Client: What is the target, and where does the antibody sit on it?

Consultant: It is a FeoA-like domain-containing protein from Spiroplasma, possibly just one domain of it. The site spans strands, loops and a helical patch. All structures and binding outcomes here are computed, not measured.

Client: The target sequence is: MLGKEYCGKKVTVVRINPLIENEFLHKIHQIGIYPQQEIEVIKYQNKILHIKVNNIEYAINIDQAKYIEVRYVVS

The starting Fv, numbered sequentially along each chain, is: VH: QVQLQQSGAELVKPGASVKISCKASGVTFTDEAMNWVKQRPGKGLEWIGQIYPKYGHVNYNGKFKGKATLTADKSSSTAYMQLSSLSSEDSAVYFCARETTYGDSYAMAYWGQGTSVTVSS VL: DIQMTQTTSSLSASLGDRVTISCRASQDIAKYLNWYQQKPDGTVKLLIYYASSLYSGVPSRFSGSGSGTDYSLTISNLEQEDIATYFCQQEVKLPWTFGGGTKLEIK

Here is the predicted structure of the unmutated complex.
Amino acid sequence: MLGKEYCGKKVTVVRINPLIENEFLHKIHQIGIYPQQEIEVIKYQNKILHIKVNNIEYAINIDQAKYIEVRYVVS
Amino acid sequence: QVQLQQSGAELVKPGASVKISCKASGVTFTDEAMNWVKQRPGKGLEWIGQIYPKYGHVNYNGKFKGKATLTADKSSSTAYMQLSSLSSEDSAVYFCARETTYGDSYAMAYWGQGTSVTVSS
Amino acid sequence: DIQMTQTTSSLSASLGDRVTISCRASQDIAKYLNWYQQKPDGTVKLLIYYASSLYSGVPSRFSGSGSGTDYSLTISNLEQEDIATYFCQQEVKLPWTFGGGTKLEIK
């Protein structure tokens, strides 16, 4: 699950949990988060996870990030 | 029990197009990708691309961009692959294959029976 | 693209044998390696995912191992139904790529 343990790391989306709220699903699709998408996890502050998708920085609530199932990028 | 049923064999002329179907049963049409794989005799297996039907998101092998077009119809639980501008190199067996739900894996757990496409002059 | 190599294209063995099929990746794939079985009638099944995880319903005589760039599939106590072609496949980076296959025949 996408979370603060990945700070300073890159991850790839495996699946999006089907229990995700539809409004949040729409939001992450708009910023380009789909299965196979690479996400750079920048930092965590005040329940906000800072991420980079396609070189654009975004902020998502940590409680919502858990619906994005990820794995480490192999480099 | 998950089953993938593909449409029947195709005999087509060079330059034509063909559309192969892959109907899923025994499973909810969900977040897992439907993949398409080409097998020519003696050439092994080539991944063509995948579609996430719930999201409408498609990833192509660059080798097949412009050749293959992947679509899906969620209401009928059917995925489609259209092959355009057919040539003899497109003669092959084509499989649809669905991702597992297990672990952090994209492994293709369920495979259709294959569809033979023969391009003849 | 990540190249997958199965240097052995064909292998003959006797019933009851233990056989090992090798697969090498052109770069580290960190165990994101799957094995598939294609029967002579063309049907394809997933055997192993994540290098060593046995897929549901697959007989325990199949096992997978390896790390980094080098992987193998082992079939212990070979049975007639194991006549097939075996493919490895990486799932680290798109496009997914397969090894050339290893055809297993019974003497």
């Amino acid at each position: 699950m996408l979370g603060k343990e990945y700070c300073g790391k890159k991850v790839t989306v495996v699946r999006i949990n089907p229990l995700i709220e539809n409004e949040f699903l729409h939001k992450i699709h708009q910023i380009g988060i789909y299965p196979q998408q690479e996400i750079e996890v920048i930092k965590y502050q005040n329940k906000i996870l800072h991420i980079k998708v396609n070189n654009i920085e975004y902020a998502i609530n940590i409680d919502q990030a858990k619906y994005i199932e990820v794995r480490y990028v192999v480099s | 029990q998950v089953q993938l049923q593909q449409s029947g064999a195709e005999l087509v002329k060079p330059g034509a197009s063909v559309k192969i179907s892959c109907k899923a049963s025994g499973v909810t049409f969900t977040d897992e990708a439907m993949n398409w794989v080409k097998q020519r005799p003696g050439k092994g297996l080539e991944w063509i691309g995948q579609i996430y039907p719930k999201y409408g998101h498609v990833n192509y092998n660059g080798k097949f961009k412009g050749k293959a077009t992947l679509t899906a119809d969620k209401s009928s639980s059917t995925a489609y692959m259209q092959l355009s501008s057919l040539s003899s190199e497109d003669s092959a067996v084509y499989f649809c294959a669905r991702e597992t739900t297990y672990g952090d894996s994209y492994a293709m757990a369920y495979w259709g029976q294959g569809t033979s496409v023969t391009v003849s002059s | 693209d990540i190249q997958m190599t199965q240097t052995t294209s064909s292998l003959s063995a006797s019933l009851g044998d233990r056989v090992t099929i090798s697969c090498r990746a052109s770069q580290d794939i960190a165990k994101y390696l799957n094995w598939y079985q294609q029967k002579p009638d063309g049907t394809v099944k997933l055997l192993i995912y994540y290098a060593s995880s046995l897929y549901s319903g697959v007989p325990s005589r199949f096992s997978g191992s390896g790390s980094g760039t080098d992987y193998s599939l082992t079939i212990s106590n070979l049975e007639q139904e194991d006549i097939a072609t075996y493919f490895c496949q990486q799932e680290v980076k798109l496009p997914w790529t397969f090894g050339g296959g290893t055809k297993l025949e019974i003497k």

Does changing VH T to N at position 101 and VL Y to R at position 32 make it stickier? T101 grazes target R15, while Y32 packs against target R71 and V74.

Consultant: No, it is predicted to be far less sticky, with no reliable pose. An arginine beside R71 could be repelled, but this variant cannot separate the two substitutions.

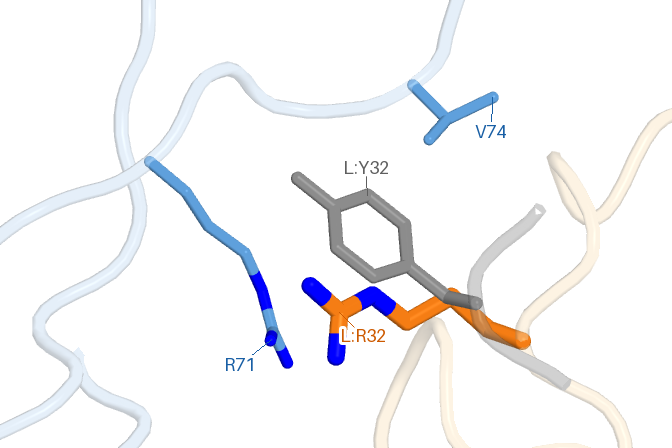
VL Y to R at position 32 near target R71 and V74, with the old side chain gray, the new one orange and target residues blue. Dashes in these pictures mark polar contacts in a single prediction; the text counts only contacts that most of the models share.

Client: Does VH T to V at position 101, the residue grazing target R15, compromise recognition?

Consultant: No, predicted recognition improves. V101 packs against target V14, probably helped by trading a hydroxyl for a methyl. VL V92 gains a backbone hydrogen bond to target R71, while VH G103 loses one to R15. This becomes the best design so far.

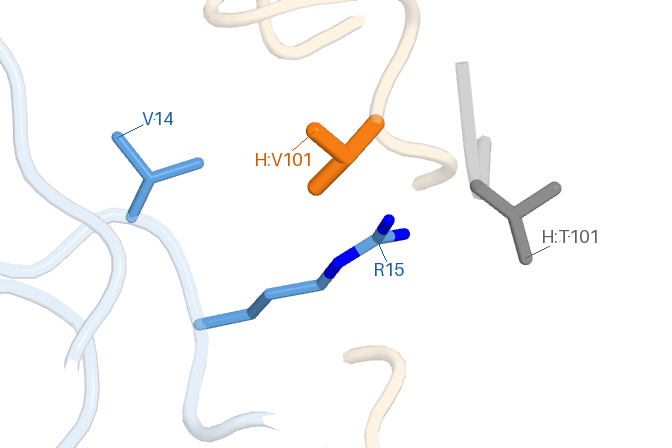
VH T to V at position 101, with target V14 and R15.

Client: True or false: VL L to Y at position 94, which rests against target Q36, would boost affinity.

Consultant: False; predicted affinity drops sharply. Tyrosine still touches Q36, but both contacts just gained disappear, despite other hydrogen bonds forming. The larger ring may shift the fit.

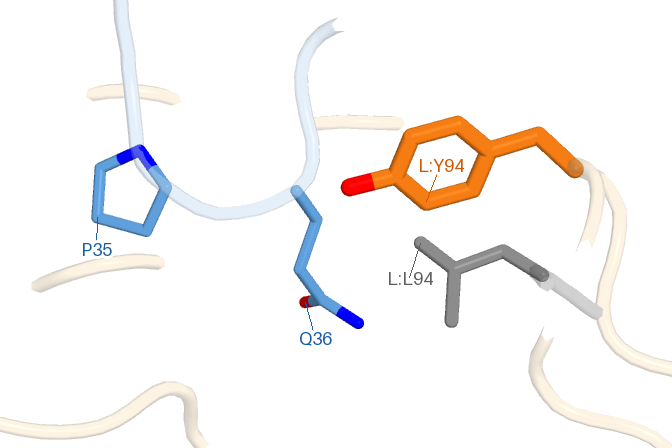
VL L to Y at position 94, with target P35 and Q36.

Client: Is it stickier with VH G to L at position 103 and VL Y to F at position 32? G103 brushes target V14, and Y32 lies against R71 and V74.

Consultant: No, far less sticky in the model, which finds no dependable pose. Either substitution could be responsible.

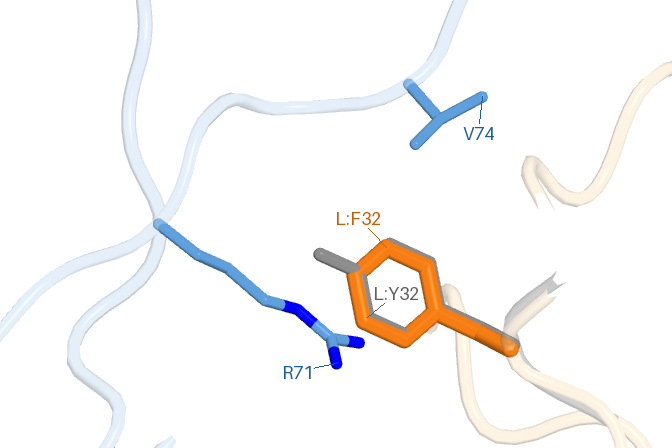
VL Y to F at position 32, overlaid on the earlier design's pose, with target R71 and V74.

Client: VH Y106 packs against target V14, Q36 and R71, and hydrogen-bonds to Q36 and the V13 backbone. Does Y to R at position 106 compromise recognition?

Consultant: No, computed recognition improves, making this the best design so far. Arginine replaces all those contacts with a hydrogen bond to the target's V14 backbone, and VH V101 stops packing against V14. Its long, flexible side chain may suit that backbone, but the contacts don't explain the gain.

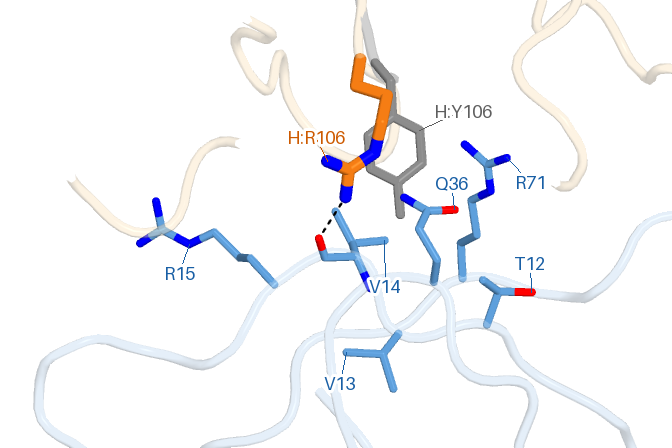
VH Y to R at position 106, with target V13, V14, R15, Q36 and R71.

Client: True or false: affinity would rise with VH Y to R at position 52, which packs against target P35.

Consultant: False; expected affinity plunges, and no convincing pose emerges. Aromatic rings stack well on proline, and arginine is probably a poor stand-in.

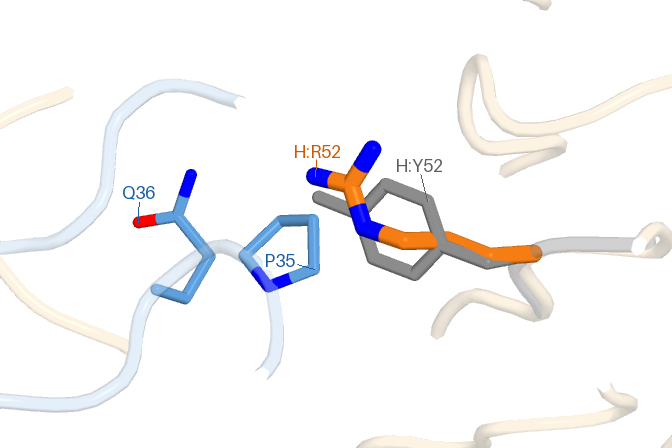
VH Y to R at position 52, overlaid on the earlier design's pose, with target P35 and Q36.

Client: Does VL Y to F at position 32 alone, against target R71 and V74, make the binder stickier?

Consultant: No, the prediction is far less sticky. Phenylalanine keeps R71 but loses V74, and VL A30 and V92 lose V74 too. The hydroxyl may help position this region, though the contacts don't show how.

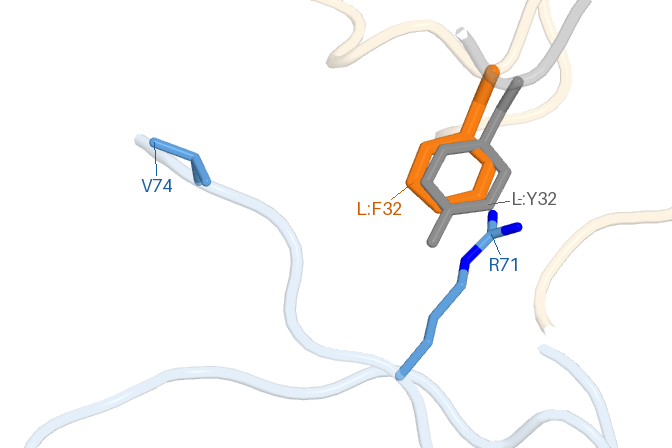
VL Y to F at position 32, with target R71 and V74.

Client: Does VH Y to L at position 52, the tyrosine on target P35, compromise recognition?

Consultant: Yes, modelled recognition suffers badly. Leucine still touches P35, but VL Y32 and V92 lose target V74, and V92 loses its hydrogen bond to R71. Since arginine also fares poorly here, the ring may set how the whole Fv sits.

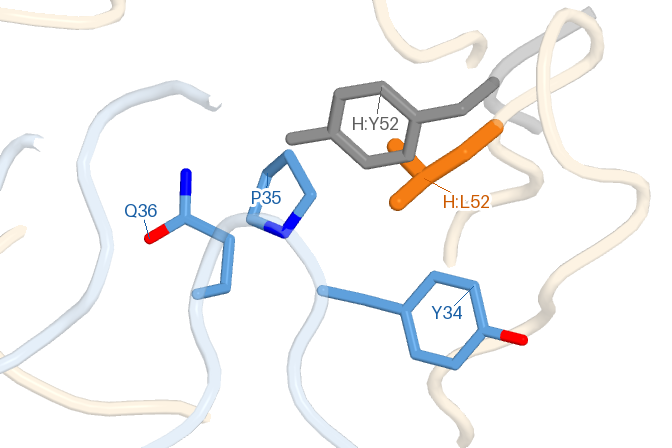
VH Y to L at position 52, with target Y34, P35 and Q36.

Client: True or false: VL Y to R at position 32 by itself, replacing the ring on target R71 and V74, would boost affinity.

Consultant: False; predicted affinity goes down. Arginine loses V74 and puts a positive charge beside R71. VL E91 loses its salt bridge to R71, and both E91 and VH D104 lose their backbone hydrogen bonds to it. Repulsion is a likely contributor.

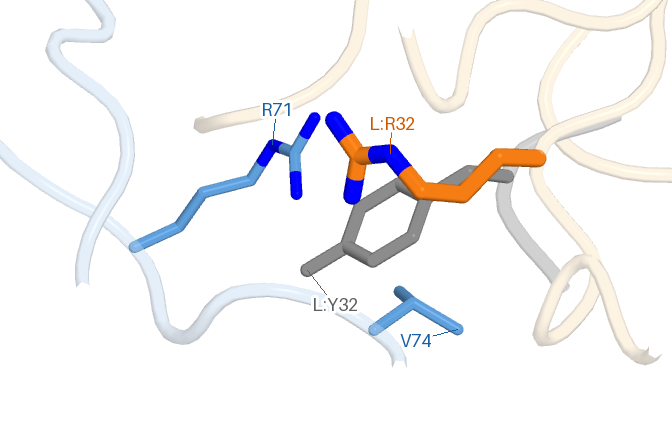
VL Y to R at position 32, with target R71 and V74.

Client: Do VL Y to F at position 32 and VL L to F at position 94 together make it stickier? Y32 touches target R71 and V74, and L94 touches Q36.

Consultant: No, it is predicted to be much less sticky, without a trustworthy pose. F32 is already costly alone, so the effect of F94 is unknown.

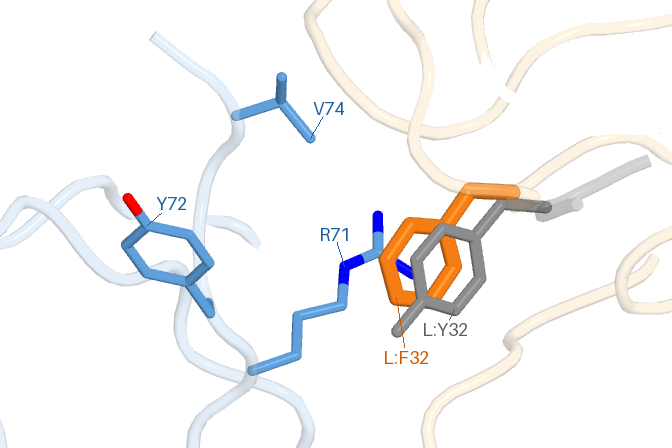
VL Y to F at position 32, with target R71, Y72 and V74.

Client: VH H57 leans on target Y34. Does H to Q at position 57 compromise recognition?

Consultant: No, predicted recognition is essentially unaffected. Glutamine keeps Y34 and hydrogen-bonds to the target's P35 backbone, while VH Y52 and V101 gain contacts. It seems an adequate polar replacement, but the extra contacts bring no clear advantage, so histidine stays.

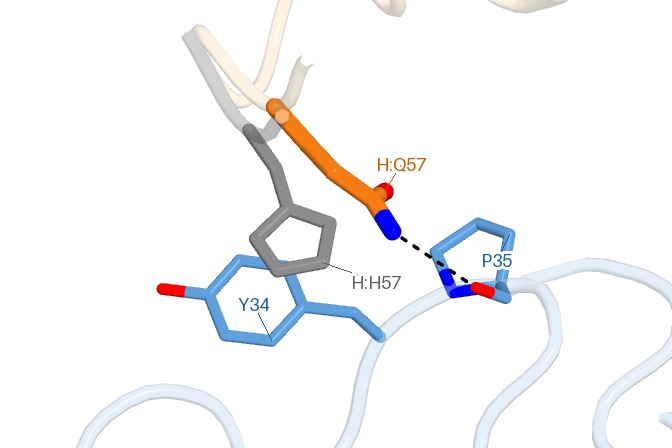
VH H to Q at position 57, with target Y34 and P35.

Client: VL E91 holds target R71 through a salt bridge and a backbone hydrogen bond. True or false: E to M at position 91 would raise affinity.

Consultant: False; computed affinity falls steeply, with no reliable pose. Methionine has similar reach but no charge, which suggests the salt bridge matters.

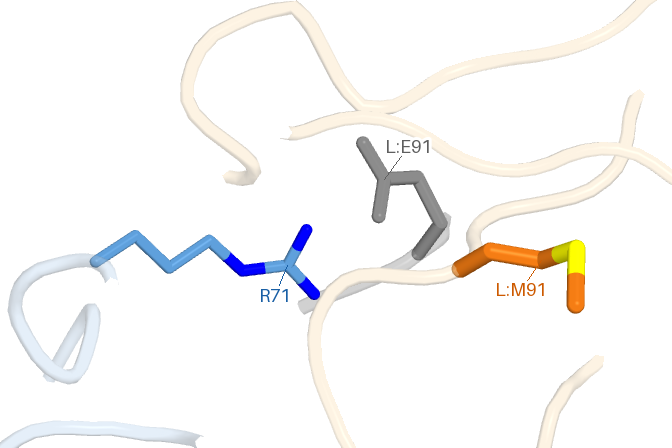
VL E to M at position 91, with target R71.

Client: VL V92 packs against target V74, and its backbone hydrogen-bonds to R71. Is V to L at position 92 stickier?

Consultant: No, much less sticky in the model. The hydrogen bond survives, but both this residue and VL Y32 lose V74, although VH Y55 picks up target I16. Leucine may be too long for a snug fit.

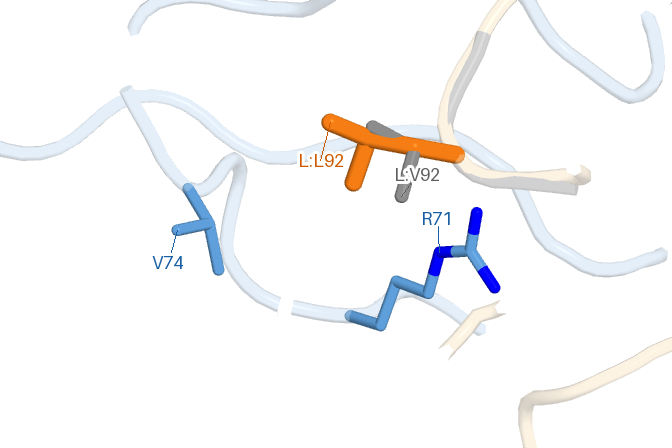
VL V to L at position 92, with target R71 and V74.

Client: Does VL E to D at position 91, the salt-bridge partner of target R71, compromise recognition?

Consultant: Yes, predicted recognition is compromised. Aspartate keeps the backbone hydrogen bond but loses the salt bridge. VH D104 loses its bond to R71, and VH R106 nears the like-charged target R15, though VH G103 regains its bond to R15. Taken with methionine, this suggests both charge and reach are needed.

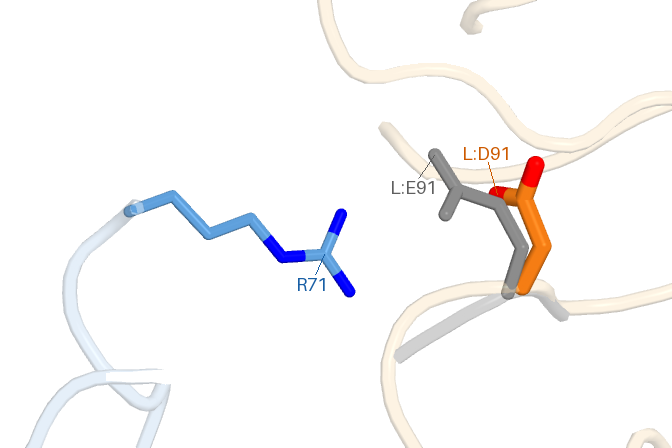
VL E to D at position 91, with target R71.

Client: True or false: VH N to T at position 59, which only skims target P35, would boost affinity.

Consultant: False; expected affinity goes down. Threonine makes no lasting contact with the target, and losing so faint a touch hardly explains the decline.

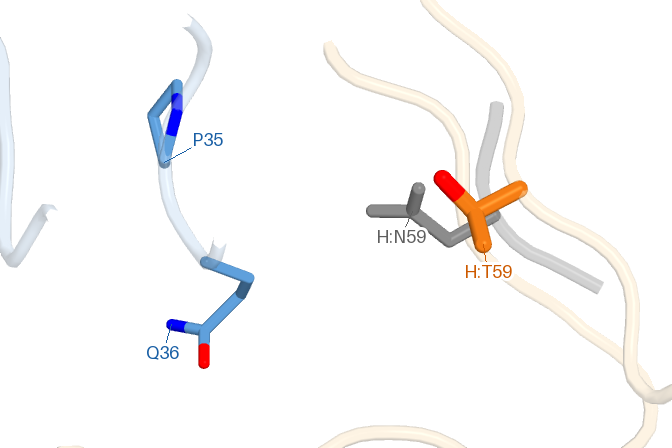
VH N to T at position 59, with target P35 and Q36.

Client: Do VH K to L at position 54 and VL D to Y at position 28 make it stickier? K54 grazes target P18, and D28 brushes V74 and S75.

Consultant: Yes, stickier by prediction, and both are kept. Y28 packs against V74, while L54 has no stable target contact. VH D31 gains a salt bridge to target R15, and VH Y55 reaches I16. A ring plausibly suits V74 better than a carboxylate does, but neither substitution can take the credit alone.

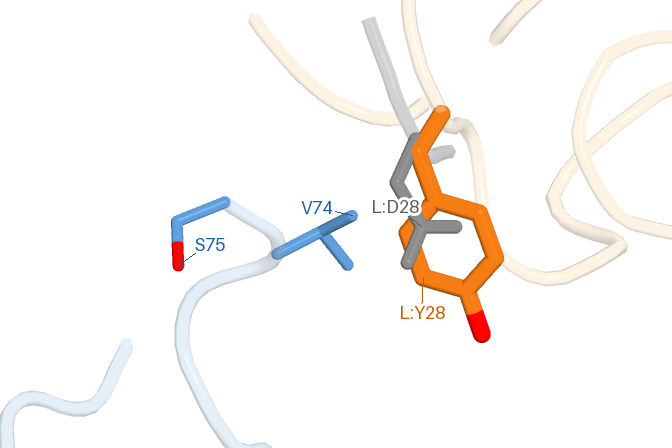
VL D to Y at position 28, with target V74 and S75.

Client: Which design is best overall?

Consultant: The one combining VH K to L at position 54, T to V at position 101 and Y to R at position 106 with VL D to Y at position 28. It is predicted to bind far better than the start, with a confidently modelled interface.

Its sequence is: VH: QVQLQQSGAELVKPGASVKISCKASGVTFTDEAMNWVKQRPGKGLEWIGQIYPLYGHVNYNGKFKGKATLTADKSSSTAYMQLSSLSSEDSAVYFCARETVYGDSRAMAYWGQGTSVTVSS VL: DIQMTQTTSSLSASLGDRVTISCRASQYIAKYLNWYQQKPDGTVKLLIYYASSLYSGVPSRFSGSGSGTDYSLTISNLEQEDIATYFCQQEVKLPWTFGGGTKLEIK

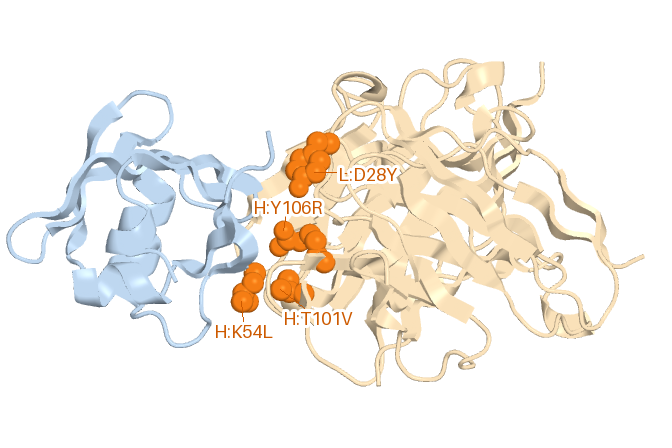
The final complex, with the target pale blue, the binder pale orange and side chains that differ from the start as orange spheres.

Client: What does this target want from a binder?

Consultant: At target R71, the predictions favor glutamate at VL 91 for its charge and reach, supported by backbone hydrogen bonds from VL E91, VL V92 and VH D104. Around target V74, they favor close packing by tyrosine at VL 32 and compact valine at VL 92, joined by VL A30 and Y28.

At target P35 they favor tyrosine at VH 52, and at Q36 leucine at VL 94. Beside target V14, they prefer valine at VH 101 and arginine at VH 106. VH 57 accepts histidine or glutamine against Y34. VH Y55 on the helical patch, VH D31 at R15 and VL W96 at Q36 also form the modelled interface, though no variant changes them.

The predictions argue against arginine or phenylalanine at VL 32, a shortened or neutral side chain at VL 91, extra bulk at VL 92 or 94, threonine at VH 59, and losing the ring at VH 52.